The target was a PilZ domain-containing protein.

Target sequence: MDDERRSDRRVGVNLSTRWRGVTGSHEGRIEDLSVNGCFVNTKGAADVGEIISLLIKRPSGQWLPLRGKVVSTQQLVGFSLSFSILDEKEQQSLRELVEIHA

Starting nanobody binder: QVKLEESGGGLVQAGGSLRLSCAASGSTSSIYMTGWFRQAPGKEREFVADIKWISGYGYYADSVKGRFTIYRDNYKNTVYLQMNSLKPEDTAVYYCNAISAGGASFYWGQGTQVTVSS

Here is the predicted structure of the unmutated complex.
């Protein structure tokens, strides 16, 4: 299959997430997603520059494990992540997830 | 359930080396990544390095690149952090953390103290 999508394409989603930062483990929703990052809607707090461990629940029910760096925060709403170091398998999983929601 | 046990911390002079170990036991087949974080007195816990179990691919915080190496023993469920050219600012409690994808879970060890004297 010829997938010509750009790595920076960002799509609207509504996927369950669990994440862990310095303040502990939290839950939330992924509200937008690209192969390079996402926005996490959550009650948990994180600071810009913080490295987050993240599990995104795929439509299949399987969890996609990632790490990301907080690049911006939106007070009382959540934060944006830039994904840290993606291997080829993670990149492919993200491309597929973005494609389903396109 | 996964249990993580850190060891190898201690007191060392600046410029010296230490190797930390993070031994995993229990249901270890679901572990995807293991990493190291550290917390200095009065500071928040910060990321140091991580490694993906299958690929062996490691990632490092900018402050430790070139000095620290994370690796996994192929025959053990143990992840190591080799710390070279240690500086006083590396003084912290070092914690290992594992991500289990199958159980949607995060696990922490108890921590090991590293003290770097000038």
């Amino acid at each position: 299959m010829d997938d010509e999508r750009r790595s920076d394409r960002r799509v609207g989603v509504n996927l369950s997430t669990r994440w862990r930062g310095v303040t502990g483990s939290h839950e939330g929703r992924i509200e937008d997603l690209s192969v390079n990052g996402c926005f996490v809607n959550t009650k948990g707090a994180a600071d810009v520059g913080e490295i987050i461990s993240l599990l995104i629940k795929r439509p299949s029910g399987q969890w996609l494990p990632l790490r990301g760096k907080v690049v911006s925060t939106q007070q009382l709403v959540g934060f944006s992540l830039s994904f840290s170091i993606l291997d080829e398998k993670e990149q492919q999983s993200l491309r597929e997830l973005v494609e389903i929601h396109a | 359930q996964v249990k993580l046990e850190e060891s190898g911390g201690g007191l060392v002079q600046a410029g010296g080396s230490l190797r930390l170990s993070c031994a995993a036991s229990g249901s270890t087949s679901s572990i995807y990544m293991t990493g190291w974080f550290r917390q200095a007195p009065g500071k928040e816990r910060e990321f140091v390095a991580d490694i993906k179990w299958i690929s062996g691919y490691g990632y490092y915080a900018d402050s430790v690149k070139g000095r620290f190496t994370i690796y996994r023993d192929n025959y053990k469920n143990t992840v190591y952090l080799q710390m070279n050219s240690l500086k006083p600012e590396d003084t912290a409690v070092y914690y290992c953390n594992a991500i289990s994808a199958g159980g949607a879970s995060f696990y922490w060890g108890q921590g090991t103290q590293v003290t770097v004297s000038s």

All structures and binding outcomes here came from computation, and none was measured.

The predicted grip of the Y59R+F106N variant was far looser than that of the starting binder, the first parent sequence. Binder Y59 had rested against target I85, and binder F106 against target R18, W19, R20, S53 and L55. No reliable pose emerged, plausibly because polar side chains could not replace this aromatic packing.

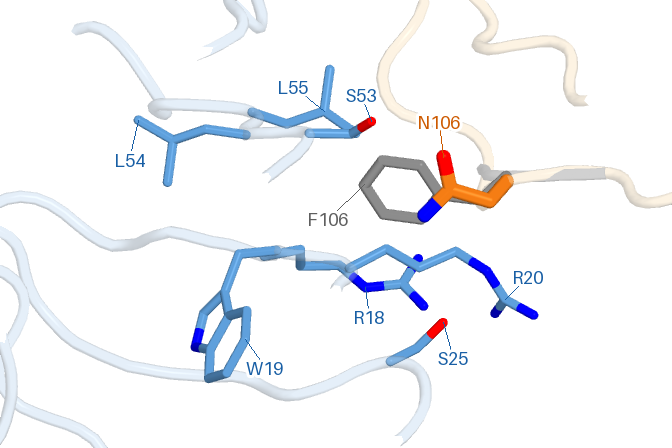
F106N laid onto the parent's pose, with the old side chain gray, the new one orange, and target residues including R18, W19 and R20 blue. Throughout, dashed lines are the polar contacts of just the one model drawn; some don't hold up in repeat predictions, and the text doesn't count them.

K52N left the binder about as sticky as the parent sequence in the prediction. The CDR2 lysine had formed salt bridges with target D87 and E90, whereas asparagine hydrogen-bonded to E90. The pose shifted and brought binder F37 against target R20, perhaps offsetting the lost charge pairing.

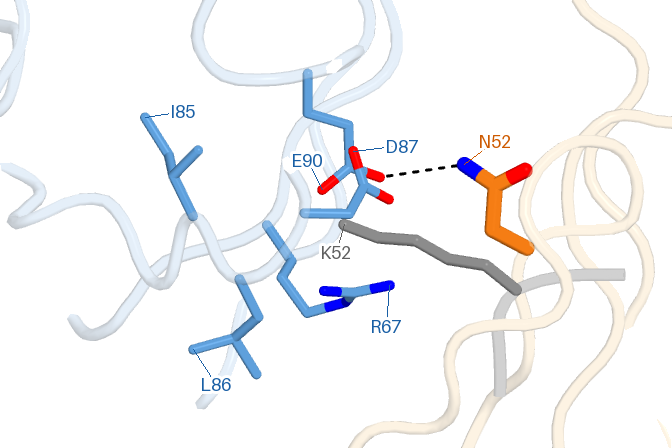
K52N near target D87 and E90.

After I99E+F106W, predicted affinity fell far below the parent's, and the binder could not be placed with confidence. Its I99 had packed against target S53, L55 and R67. Either a charge at this partly nonpolar site or the larger ring at binder position 106 could have been responsible.

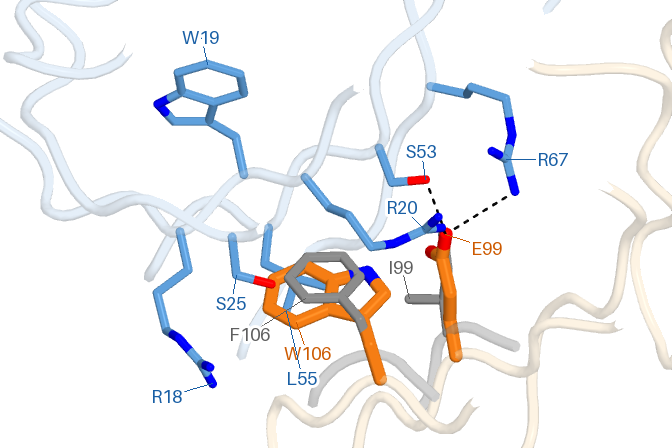
I99E+F106W with target R20, S53, L55 and R67.

M33E tightened the modelled grip. In CDR1, methionine had lain against target L66 and R67; glutamate, in a shifted pose, formed salt bridges with target R20 and R67 and a hydrogen bond to S53. An acid appeared to suit these arginines, even though binder K52 lost its bridge to target D87. This variant became the parent sequence.

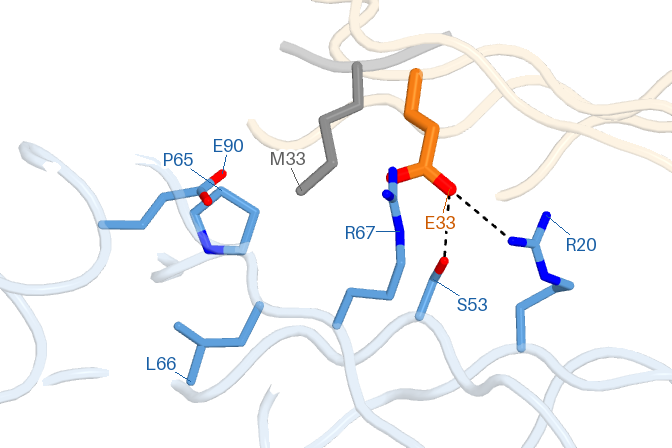
M33E with target R20, S53 and R67.

K52Y+A101V made the binder stickier in the prediction, and both replacements were carried forward. Binder K52 had bridged to target E90 but sat near the like charge of R67. Tyrosine hydrogen-bonded to that arginine, packed against it and target I85, and kept a bond to the I85 backbone. In CDR3, A101 had only grazed target L55 and W63, while valine reached P65. Less repulsion, better packing or both may have helped.

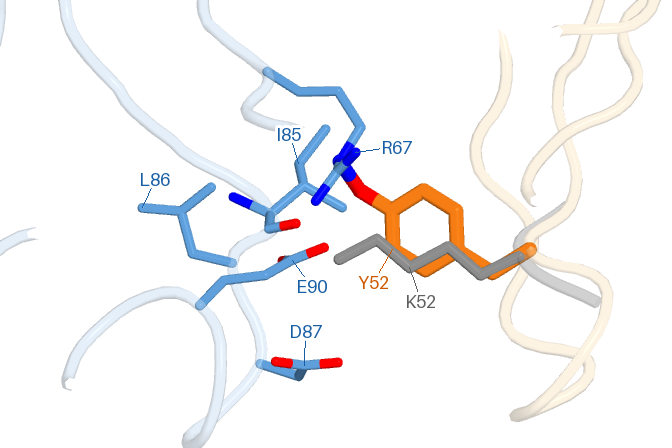
K52Y with target R67, I85 and E90.

After I54K, computed affinity stayed level with the parent's. Isoleucine had made no lasting target contact, and lysine lay near the positive charge of target K89. Binder D50 regained a salt bridge to target R67, but with no net benefit the replacement was dropped.

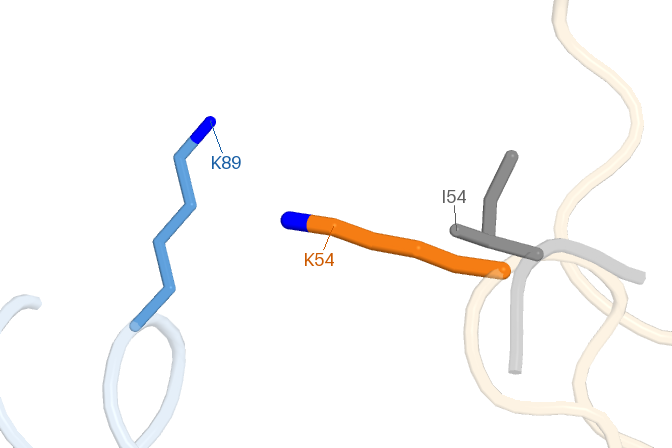
I54K beside target K89.

The predicted grip of I99M+A104G was far tighter, and it became the parent sequence. Where binder I99 had touched target L55, the longer, flexible methionine spanned S53, L55 and P65. Glycine gave up alanine's packing against target W63 but kept the backbone hydrogen bond to R18, and neighboring binder G103 added another. Fuller packing or a more pliable CDR3 could explain the gain, as neither replacement was tested alone.

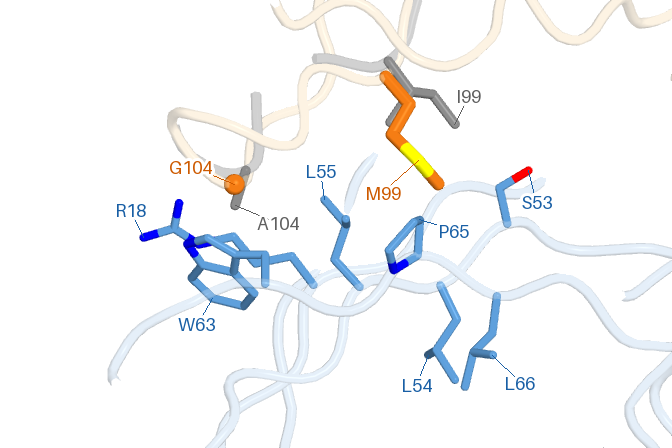
I99M+A104G with target R18, S53, L55, W63 and P65.

N97S+G103T made the modelled binder neither more nor less sticky. Serine preserved asparagine's packing and hydrogen bonding with target R20 and added a backbone bond, while threonine lost glycine's bond to target R18. Salt bridges from binder E33 to target R67 and binder D50 to target R20 also disappeared, without evident net cost.

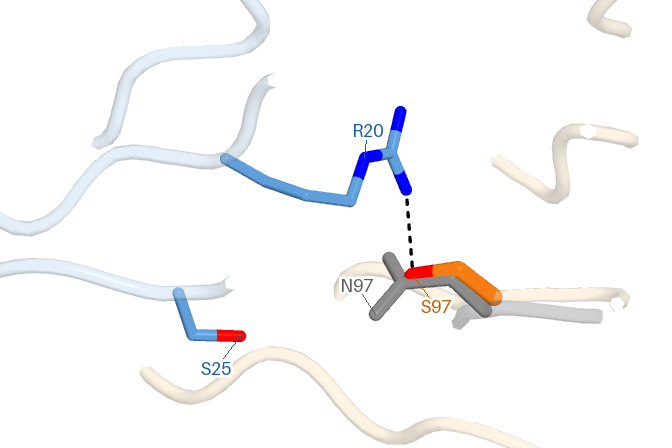
N97S with target R20 and S25.

After Y32Q+G103A, expected affinity roughly matched the parent's. Binder Y32 had packed against target P65 and E90 and hydrogen-bonded to E90, whereas glutamine merely brushed P65. Alanine lost the backbone bond to target R18. These contacts therefore seemed dispensable.

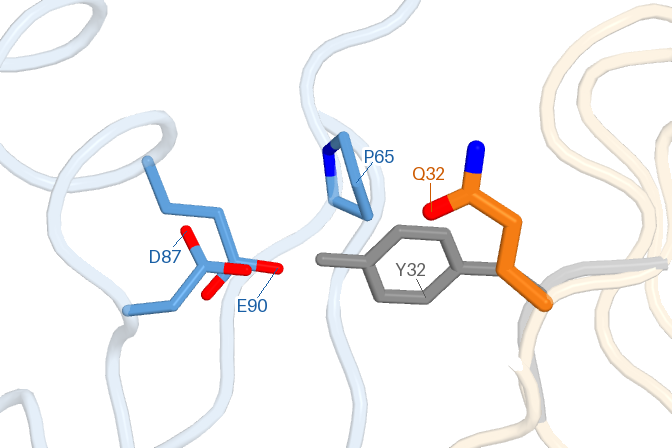
Y32Q with target P65, D87 and E90.

F106S greatly loosened the predicted grip. Serine offered a hydrogen bond to target S25 in place of the ring's packing across R18, W19, R20, S53 and L55, and hydrogen bonds from binder Y32, R45 and Y52 also vanished. As a lone replacement, it pointed to binder F106 as an anchor.

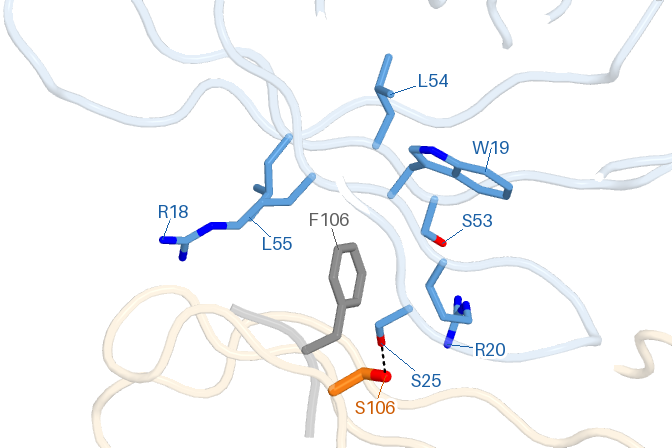
F106S with target R18, W19, R20 and S25.

Y52W+G104W rendered the binder far less sticky in the model. At position 52, tryptophan packed against target R67 and L86 but lacked tyrosine's hydrogen bonds to R67 and I85. Binder positions 103 and 104 both lost their backbone bonds to target R18. The added bulk may have displaced CDR3, although either replacement could have contributed.

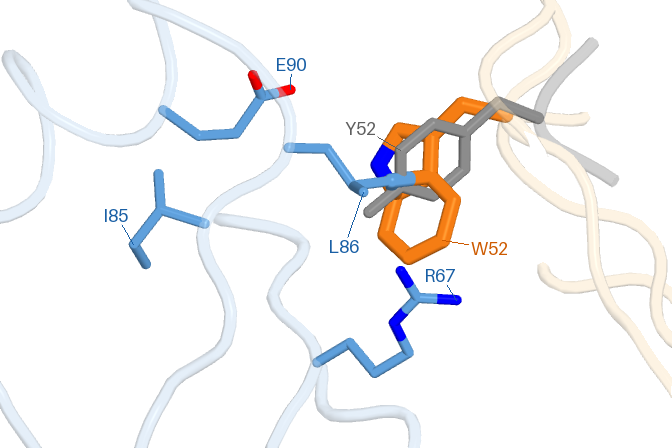
Y52W with target R67, I85 and L86.

F106I brought a loss in predicted affinity, though a smaller one than serine had. Isoleucine still touched target R18, W19 and R20 and added S25, but no longer reached S53 or L55. A branched hydrophobic side chain seemed only a partial substitute for the flat ring.

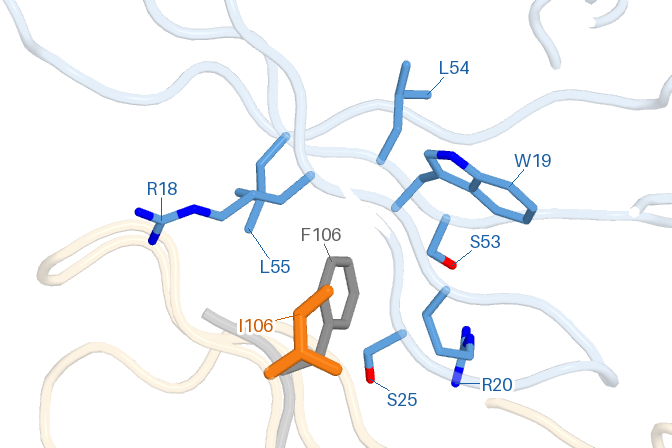
F106I with target R18, W19, R20, S53 and L55.

The computed grip of Y52W+F106P was far looser, with no trustworthy pose. The variant removed both the tyrosine that bonded to target R67 and I85 and the phenylalanine anchor. Losing the anchor was probably enough, and proline may also have distorted the backbone.

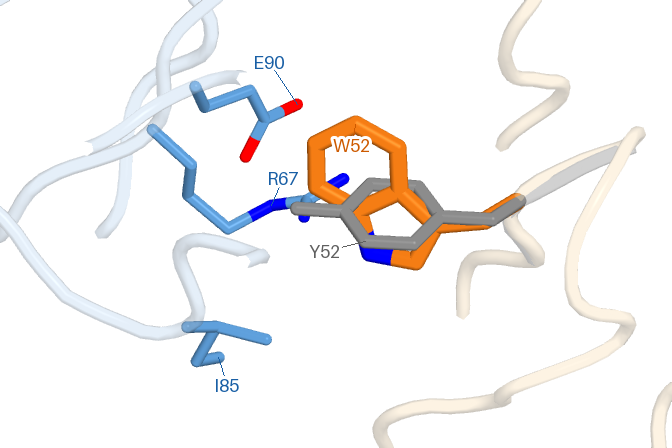
Y52W laid onto the parent's pose, near target R67, I85 and E90.

E33D+V101I made the binder less sticky in the prediction. Aspartate kept the salt bridge to target R67 but lost glutamate's links to R20 and S53, while isoleucine met target P65 as valine had. The acid's shorter reach was the likelier cause, though it was not isolated.

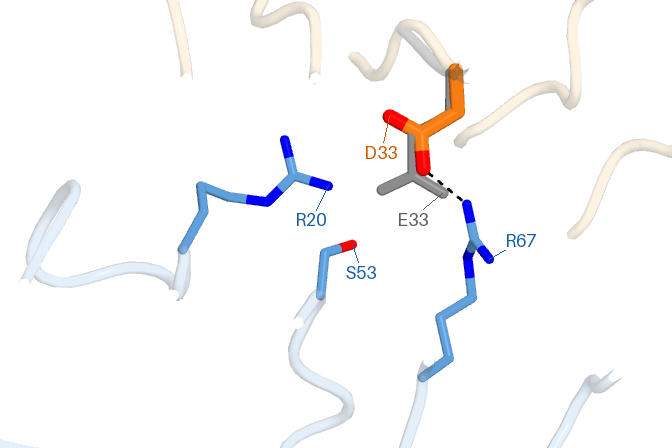
E33D with target R20, S53 and R67.

After Y52F+G103S, modelled affinity was on a par with the parent's. Phenylalanine packed against target R67 and I85 without tyrosine's hydrogen bonds, and serine retained the backbone bond to target R18. This suggested that the ring at binder position 52 mattered more than its hydroxyl.

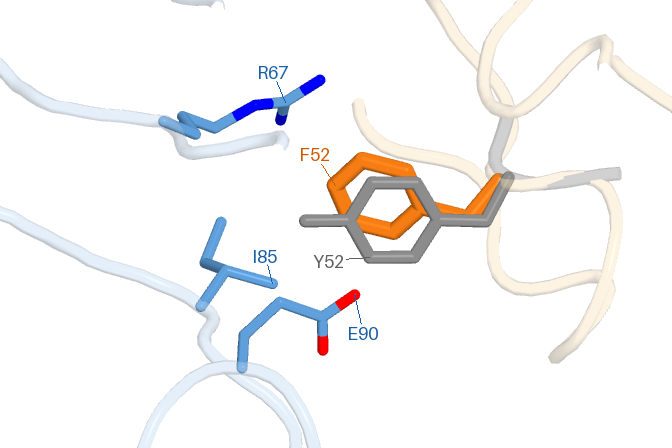
Y52F with target R67, I85 and E90.

D50Y+N97L sharply loosened the predicted grip. Binder D50 had bridged to target R20 and R67, but tyrosine only leaned on R67. Leucine stayed against target R20 without asparagine's hydrogen bond. Stripping both polar partners from that arginine may have been costly, and bonds to target V22 and R18 were lost too.

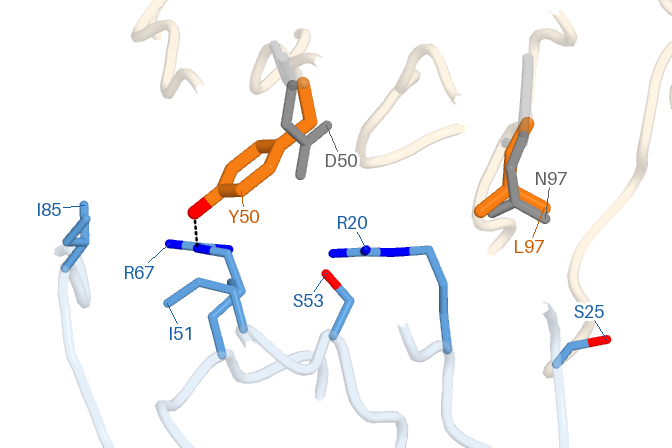
D50Y+N97L with target R20 and R67.

F106E left the binder far less sticky by computation, and no dependable pose was found. Although the phenylalanine had lain against target R18 and R20, an acid did not replace it. That patch apparently called for broad nonpolar contact more than an opposite charge.

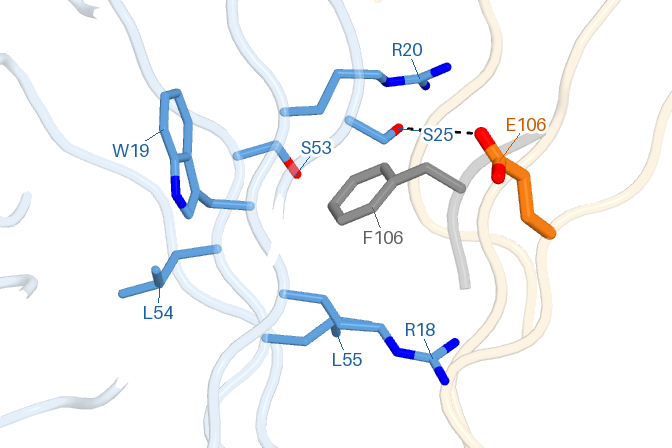
F106E with target R18, W19, R20 and L55.

After W53L+G103R, predicted affinity was about unchanged. Neither side chain at binder position 53 engaged the target steadily. Arginine lost glycine's backbone bond and only skimmed target R18 and W63, again suggesting that binder position 103 was permissive.

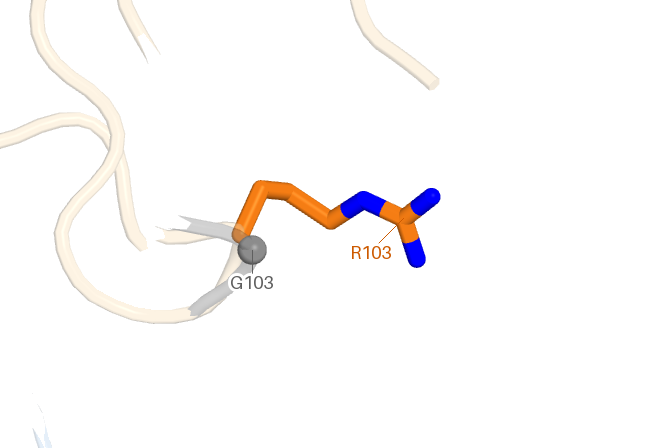
G103R, with no target residue near enough to be drawn.

The expected grip of N97Q+G104Y was far looser. In the parent sequence, N97 had hydrogen-bonded to target R20 and G104 to target R18. Larger side chains might have crowded either site, but without a credible pose the contacts could not settle the cause.

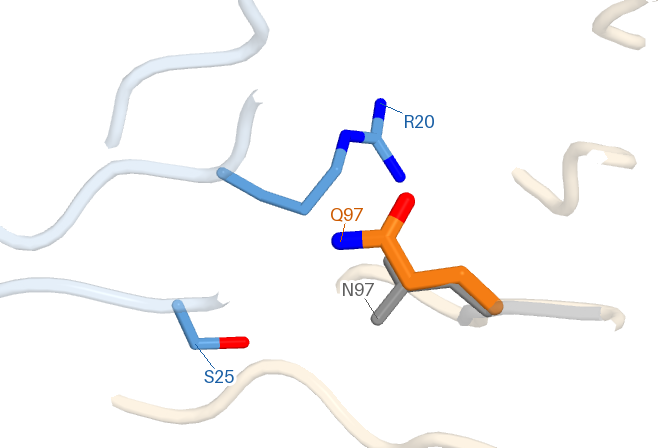
N97Q laid onto the parent's pose, near target R20 and S25.

The best design overall carried M33E+K52Y+I99M+A101V+A104G. It had a confidently modelled interface and was predicted to bind far better than the starting nanobody.

Final sequence: QVKLEESGGGLVQAGGSLRLSCAASGSTSSIYETGWFRQAPGKEREFVADIYWISGYGYYADSVKGRFTIYRDNYKNTVYLQMNSLKPEDTAVYYCNAMSVGGGSFYWGQGTQVTVSS

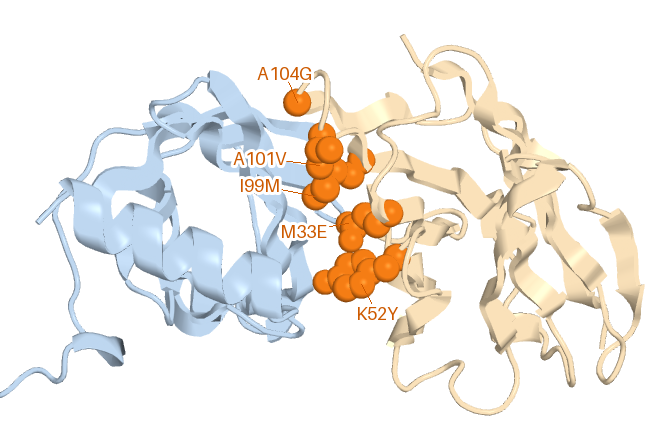
The final complex, with the target pale blue, the binder pale orange and the replaced side chains as orange spheres.

Taken together, the predictions favored a binder that covered the target's strands with nonpolar side chains and supplied polar partners to target R20 and R67. The clearest preference was for phenylalanine at binder position 106, spread over target R18, W19, R20, S53 and L55. Glutamate at binder position 33 reached both R20 and R67 of the target, supported by binder D50 and a small polar residue at 97. On the evidence of paired replacements, the predictions also favored a binder with tyrosine or phenylalanine at 52, methionine at 99, valine at 101 and glycine at 104, whose backbone bonded to target R18.

Binder positions 32, 53, 54 and 103 tolerated the replacements tried. The predictions argued against small, polar, charged or branched residues at 106. Less certainly, because these came in pairs, they disfavored a shorter acid at 33, an acid at 99, tryptophan at 52, bulky aromatics at 104, and removing the polar contacts at 50 and 97 together.